Scientist: The target is an RNA polymerase sigma-70 region 4 domain-containing protein: MTKKEMEELISIKQEINAIEMSLCAPKSTYTFAFYKDYKTGYPIPKIEMGYDDGSICKDQLIKKLIATKKKLQAKIIDAERFIETQTDSELRTILRSYYINGLSQEEIGKLLGYDRSTITKKLKRFWKMKI

The starting nanobody, numbered sequentially along its chain, is: QVQLQESGGGLVQAGGSLRLSCAKSGRPLSTVGMGWFRQAPGKEREFVAAIAAYLGTTNYADSVKGRFTILRDKGMNTAYLQMNSLEPEDTAVYYCAALLLDEDLPKLYEFWGQGTQVTVSS

Predicted complex (target, then binder):
């Protein structure tokens, strides 16, 4: 895998977050509602979309979220395989923590006993040797 | 079969703090986000705070920014609202909400708690 392909994992996670934030927004394009499930008596929420401008509807956002999560899952599998080809266990920990688990380089430093700049340098050295 | 259970409300002096909790239980639907809303007597329900499930990005109403913090646990089964520097205007019933996704249908569901009273005395 290339550096660009591994960084795409981070971008996909940001896209998932952006879609989730859009769905959670208090003035989203949909209206929250409750109704009862008549078979069980338990409340089942209903989400109704309201459109002012004809832009992306709730159903499109839901489909996009599901598709993006499936894309991420597939790319995580490829990234895990790539990480496991590295012989250095500390390097595998750094790569997994950063690209898979979404930790900041500062957080990784705290976990491993390094400054953030040391994590940055280790990642730069790794990718520099990959061409 | 999803239930939201709120706790932590009560009476507090102005300038004080409270921490609300909201626990989700029942059917294991995928969490998209959780949030808090409030309704004061004679007013419409208003947004307070929300947290997205995946990265934990937060959003706050302007009236509570810097004073309130929304938090979650790792599994996104519990959300918290840390309320600091409370003012009498924060007096309301606070409702937890969860936005849950059935990925198989697909369908997005909204669940609400019963509410917990927060009263801030001057």
């Amino acid at each position: 895998m290339t550096k660009k392909e591994m960084e795409e994992l981070i971008s996909i996670k940001q896209e998932i977050n952006a879609i989730e934030m859009s769905l959670c927004a208090p003035k989203s394009t949909y209206t929250f509602a409750f109704y009862k499930d008549y078979k069980t008596g338990y409340p089942i929420p209903k989400i109704e979309m309201g459109y002012d401008d004809g832009s992306i509807c709730k159903d499109q956002l839901i489909k996009k979220l599901i598709a993006t999560k499936k894309k991420l899952q597939a790319k995580i599998i490829d990234a895990e395989r790539f990480i496991e080809t590295q012989t250095d266990s500390e390097l595998r920990t750094i790569l997994r923590s950063y690209y898979i688990n979404g930790l900041s380089q500062e957080e990784i430093g705290k976990l491993l006993g390094y400054d953030r700049s040391t994590i940055t340098k280790k990642l730069k050295r790794f990718w520099k040797m990959k061409i | 079969q999803v239930q939201l259970q709120e706790s932590g409300g009560g009476l507090v002096q102005a300038g004080g703090s409270l921490r609300l909790s909201c626990a989700k239980s029942g059917r294991p639907l995928s969490t998209v986000g959780m949030g808090w809303f409030r309704q004061a007597p004679g007013k419409e329900r208003e947004f307070v705070a929300a947290i997205a499930a995946y990265l934990g990005t937060t959003n706050y109403a302007d009236s509570v920014k810097g004073r309130f913090t929304i938090l979650r646990d790792k599994g996104m089964n519990t959300a918290y609202l840390q309320m600091n520097s409370l003012e009498p205007e924060d007096t309301a019933v606070y409702y937890c909400a969860a936005l849950l996704l059935d990925e198989d249908l697909p369908k997005l569901y909204e669940f609400w708690g019963q509410g917990t009273q927060v009263t801030v005395s001057s």

Colleague: Every structure and binding effect here is computed rather than measured.

Scientist: Does the design with L99Y, L101G and P106S bind less or more avidly than the starting nanobody?

Colleague: Less avidly, by prediction. In the original CDR3, Leu99 rests against target Leu23 and Cys24, Leu101 against target Ile66, and Pro106 against target Ile62 and Ile66. The variant has no reliable bound model, so disruption of this hydrophobic packing is only an inference. The starting nanobody remains the incumbent.

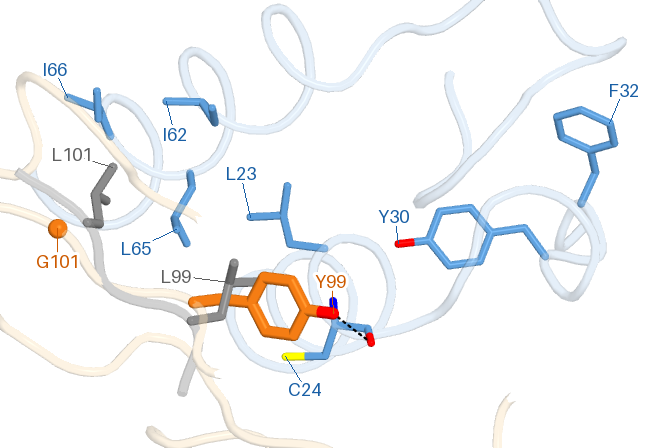
L99Y and L101G near target Leu23, Cys24 and Ile66, with old side chains gray, new ones orange and target residues blue. Dashes in these pictures mark polar contacts in a single prediction; the text counts only contacts that most of the models share.

Scientist: True or false: A52R with L99M would cost some binding.

Colleague: True, the predicted loss is large. Ala52 in CDR2 originally touches target Met21. A long, charged arginine might fit poorly there, but Leu99 changes too, and the variant cannot be placed with confidence.

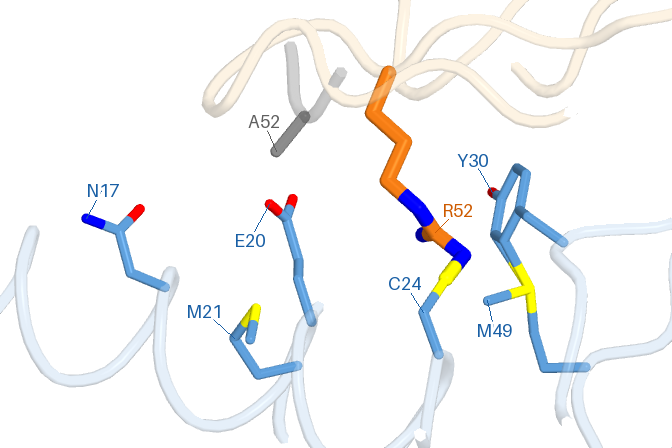
A52R beside target Glu20, Met21 and Cys24.

Scientist: Would L101G and E110L, both in CDR3, hurt how the binder sticks?

Colleague: Yes, they're predicted to hurt badly. Binder Glu110 has no consistent contact to lose, whereas glycine removes the side chain that meets target Ile66 and may loosen the loop. Without a dependable model, that remains conjecture.

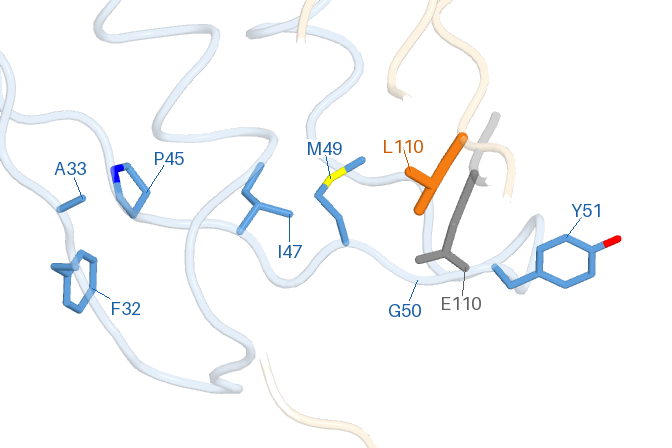
E110L with target Phe32, Pro45 and Ile47.

Scientist: Does the design with A52L and K107R bind less well than the incumbent?

Colleague: No, it's predicted to bind better and becomes the incumbent. Binder Leu52 reaches target Glu20 and Cys24 as well as Met21, while CDR3 position 107 makes no lasting contact either way. The binder shifts, bringing its Glu103 against target Ile66 but losing packing with target Pro26 and between its Thr57 and target Met21. Leucine's fuller coverage of the helix is a plausible cause, though the replacements aren't separated.

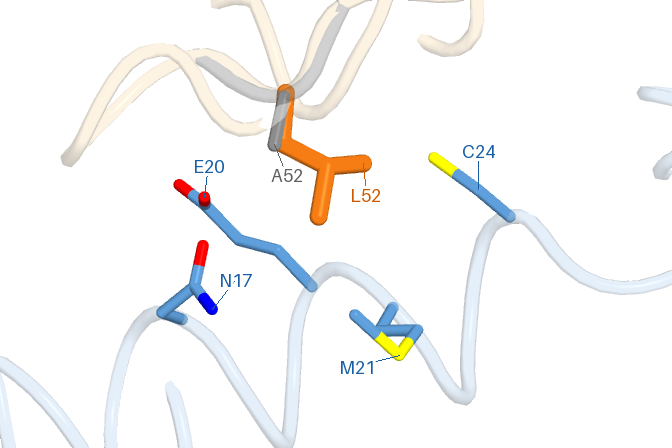
A52L among target Asn17, Glu20, Met21 and Cys24.

Scientist: With P28S and Y54I added, is binding less or more avid?

Colleague: More avid, the predictions say, so both carry forward. Position 28 in CDR1 stays out of steady contact. In CDR2, Tyr54 lies against target Lys13, Ile16 and Leu72; Ile54 trades Leu72 for target Asn17 and Glu20, keeping the backbone hydrogen bond to Glu20. A compact, branched side chain may sit more snugly along this helix. As the binder moves, its framework Phe47 regains target Pro26 and its Leu101 picks up target Leu65.

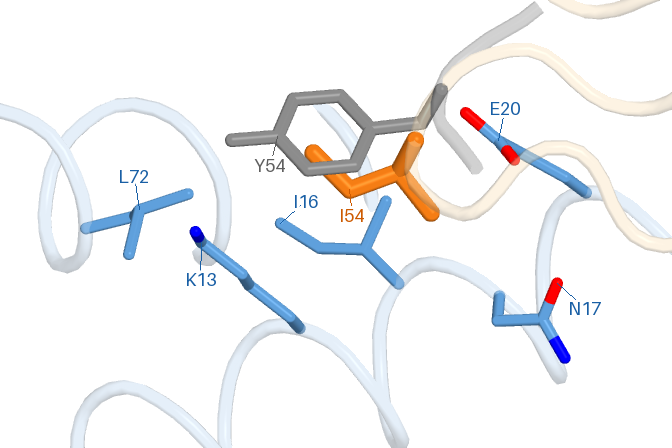
Y54I with target Lys13, Ile16, Asn17, Glu20 and Leu72.

Scientist: True or false: V32M, L55Q and L108Y would cost binding.

Colleague: True, much of the predicted binding is lost. In the incumbent, CDR1 Val32 meets target Glu20 and Leu23, CDR2 Leu55 lies along target Lys13, Gln14 and Asn17, and CDR3 Leu108 touches target Ile62. Larger or more polar side chains may spoil those fits, but no trustworthy complex emerges to show it.

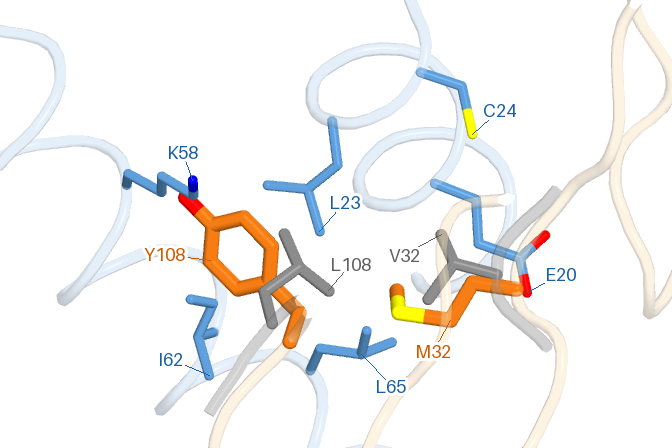
L108Y and V32M overlaid on the incumbent's pose, near target Glu20, Leu23 and Ile62.

Scientist: Would E103N and L108P in CDR3 hurt its grip?

Colleague: Yes, they're expected to hurt greatly. Binder Glu103 forms a salt bridge with target Lys69, which neutral asparagine cannot do. Proline could bend the loop and forfeit Leu108's contact with target Ile62. The variant's placement is too uncertain to confirm either explanation.

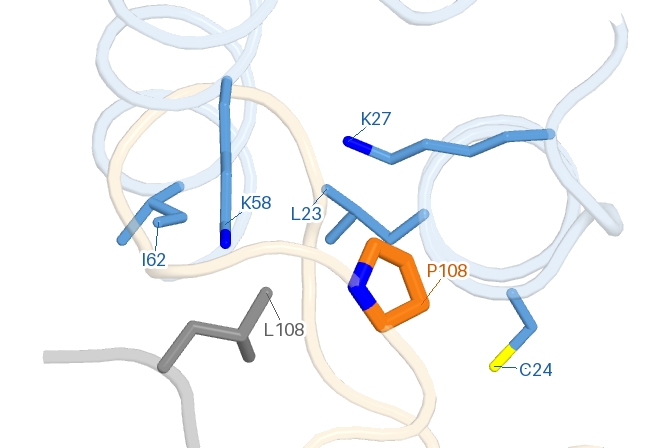
L108P overlaid on the incumbent's pose, near target Leu23 and Ile62.

Scientist: Does the design with G33S, L52I and I54E bind less well?

Colleague: Yes, less well in the prediction. Ser33 in CDR1 settles against target Cys24, which glycine only grazes, and binder Ile52 keeps leucine's partners. But binder Glu54 stops packing against target Asn17 and Glu20 and puts a negative charge near Glu20, suggesting repulsion. Binder Ala53 also loses its backbone hydrogen bond to that glutamate.

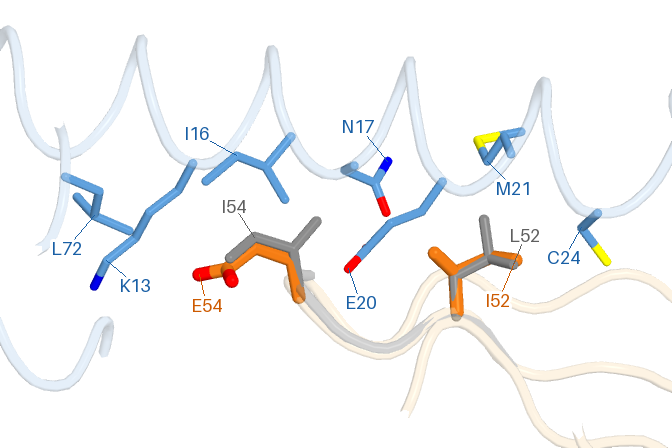
I54E and L52I alongside target Ile16, Glu20 and Met21.

Scientist: Do L101A and P106K make it bind less or more avidly?

Colleague: Less avidly, as modelled. Binder Lys106 still touches target Ile66, as proline does, but Ala101 loses leucine's hold on target Leu65 and Ile66. Alanine is probably too short for this hydrophobic patch. The shifted binder gains a hydrogen bond from its Ser30 to target Lys69, apparently too little to compensate.

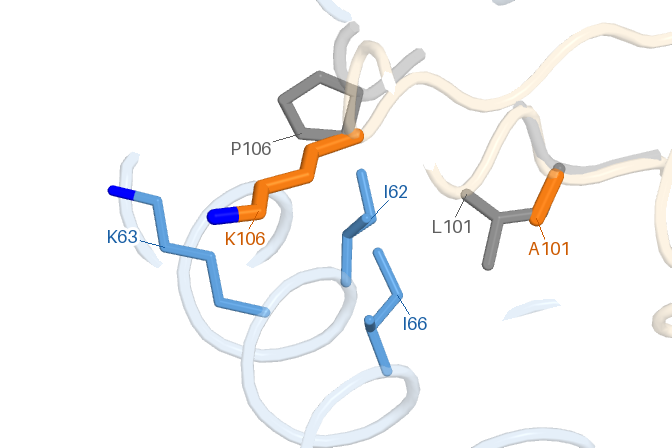
P106K and L101A near target Ile62, Lys63 and Ile66.

Scientist: True or false: G33A, T58A and Y109S would cost binding.

Colleague: False; predicted binding improves, making this the incumbent. Binder Ala33 brushes target Phe34 as well as Cys24, while positions 58 in CDR2 and 109 in CDR3 have no stable contact before or after. The binder repositions, and its Ser30 hydrogen-bonds to target Lys69, yet its Val32, Phe47 and Leu52 release target Leu23, Pro26 and Cys24, respectively. These contacts don't clearly explain the gain.

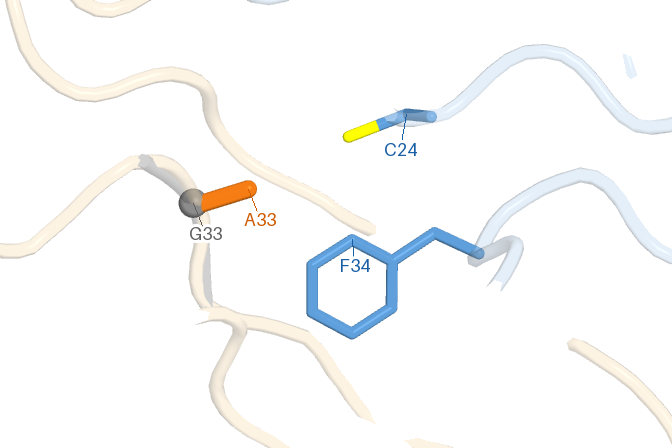
G33A with target Cys24 and Phe34.

Scientist: Would T57P and N59K in CDR2 hurt how it sticks?

Colleague: Yes, they're predicted to hurt severely. Binder Thr57 hydrogen-bonds to target Asn17; proline, lacking a hydroxyl, merely leans on it. Binder Asn59 nestles against target Tyr35 and Tyr42, whereas Lys59 finds no steady partner in the shifted complex. Either loss could matter.

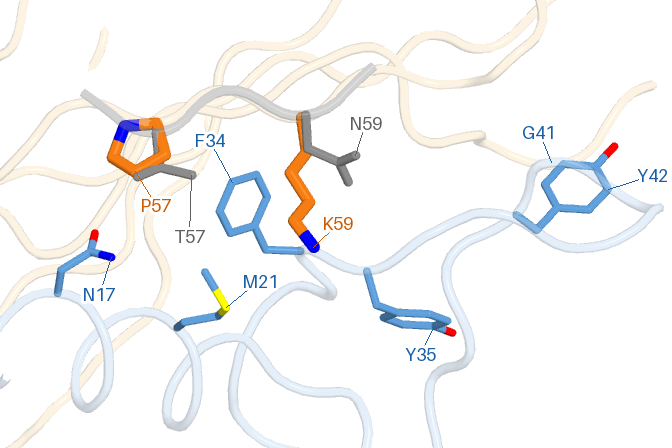
N59K and T57P with target Asn17, Tyr35 and Tyr42.

Scientist: Does the design with A50N and E110F bind less well?

Colleague: No, about as well by prediction, and the incumbent stays. In CDR2, Ala50 sits against target Phe34, while Asn50 only skims target Cys24. Binder Phe110 loses glutamate's faint contact with target Thr31 and Phe32. A shift brings binder Leu99 onto target Cys24, perhaps offsetting those losses.

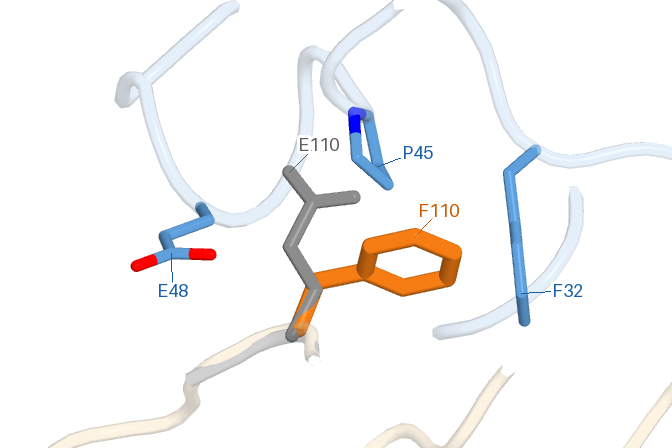
E110F with target Phe32, Pro45 and Glu48.

Scientist: Is binding less or more avid with A97F, L99V and E110M in CDR3?

Colleague: Less avid, as computed. Binder Ala97 touches target Phe32, but Phe97 has no lasting contact. Binder Val99 meets target Cys24 instead of leucine's partners, Leu23 and Phe32. Although binder Met110 reaches Phe32, the pose moves and binder Ser30 loses its hydrogen bond. The original sizes at 97 and 99 seem to fit this surface better.

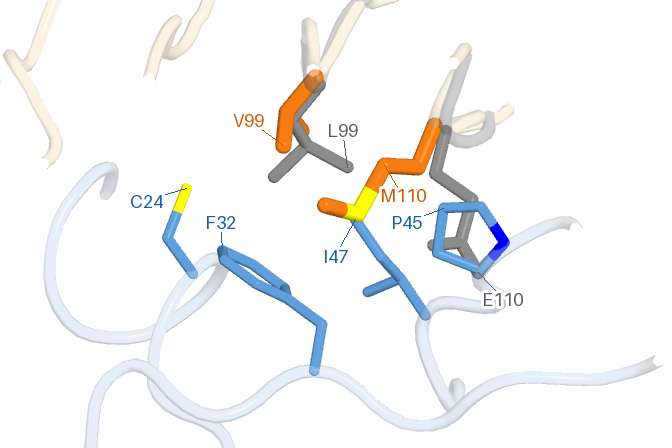
E110M and L99V near target Cys24 and Phe32.

Scientist: True or false: L55E, A58W and L101G would cost binding.

Colleague: True, predicted binding falls sharply. The design removes both the leucine lying along target Lys13, Gln14 and Asn17 and the one covering target Leu65 and Ile66, and adds bulk at a position without steady contact. Lost packing is a reasonable guess, since no reliable bound arrangement appears.

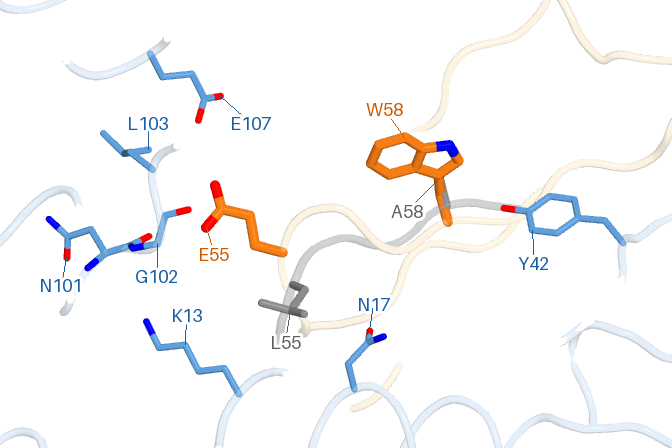
L55E and A58W overlaid on the incumbent's pose, with target Lys13, Asn17 and Tyr42.

Scientist: Would I54W, L55N and L108M hurt its hold?

Colleague: Yes, the expected damage is large. Tryptophan may be too bulky where binder Ile54 fits the target helix, and asparagine offers less nonpolar surface than Leu55. Binder Leu108, which touches target Leu23 and Ile62, changes too. The new contacts can't be modelled with confidence.

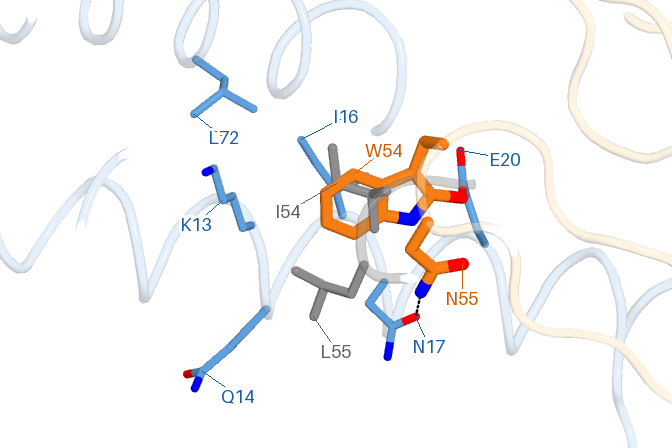
I54W and L55N by target Lys13, Gln14, Ile16 and Asn17.

Scientist: Does the design with L52A and I54A bind less well?

Colleague: Yes, it's predicted to bind less well. Binder Ala52 keeps target Met21 but loses Glu20. Binder Ala54 retains its backbone hydrogen bond and touches target Ile16 and Asn17, but no longer packs against Lys13 or Glu20. Other contacts come and go as the binder shifts. Alanine seems too small to cover this helix well.

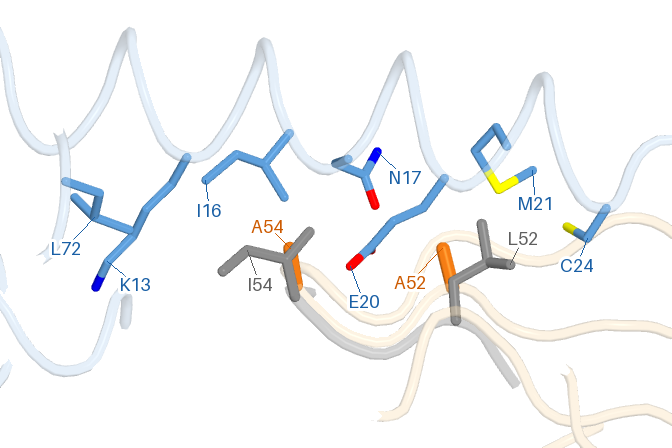
I54A and L52A along target Lys13, Ile16, Glu20 and Met21.

Scientist: Do A58I, N59R and L108M make it bind less or more avidly?

Colleague: About equally avidly, by prediction, so the incumbent stays. Binder position 58 still has no steady partner, and Arg59 keeps target Tyr35 but loses Tyr42. Binder Met108 preserves contact with target Leu23 and Ile62 and adds Tyr30, suggesting that a flexible hydrophobic side chain can stand in for leucine.

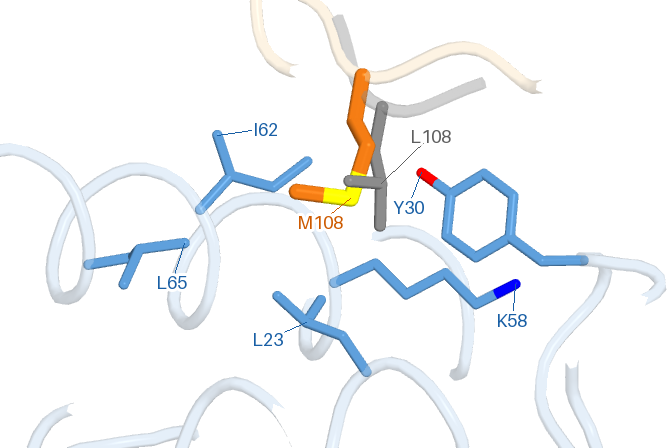
L108M among target Leu23, Tyr30 and Ile62.

Scientist: Which design is best overall?

Colleague: The one carrying P28S, G33A, A52L, Y54I, T58A, K107R and Y109S. It has a confidently modelled interface and is predicted to bind far better than the starting nanobody: QVQLQESGGGLVQAGGSLRLSCAKSGRSLSTVAMGWFRQAPGKEREFVAAILAILGTANYADSVKGRFTILRDKGMNTAYLQMNSLEPEDTAVYYCAALLLDEDLPRLSEFWGQGTQVTVSS

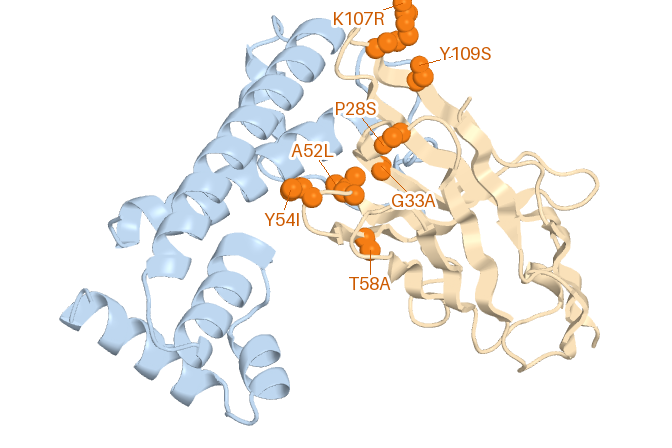
The final complex, with the target pale blue, the binder pale orange and the changed side chains as orange spheres.

Scientist: What does this target want from a binder?

Colleague: The predictions favor medium-sized aliphatic side chains in CDR2, with Leu52, Ile54 and Leu55 covering the target helix from Lys13 to Met21. Hydrogen bonds accompany them, from the binder backbone at 53 and 54 to target Glu20 and from binder Thr57 to target Asn17, while binder Asn59 meets target Tyr35 and Tyr42.

They also favor a hydrophobic CDR3 face: small Ala97 against target Phe32, Leu99 against target Leu23 and Phe32, and Leu101, Pro106 and Leu108 across the patch of target Ile62, Leu65 and Ile66. Binder Ser30 and Glu103 give target Lys69 a hydrogen bond and an opposite charge.

Because the replacements come in groups, individual preferences are inferences. Still, the predictions argue against shrinking binder positions 52, 54 or 101, putting negative charge or a large ring at 54, making 55 polar, and introducing proline at 57 or 108.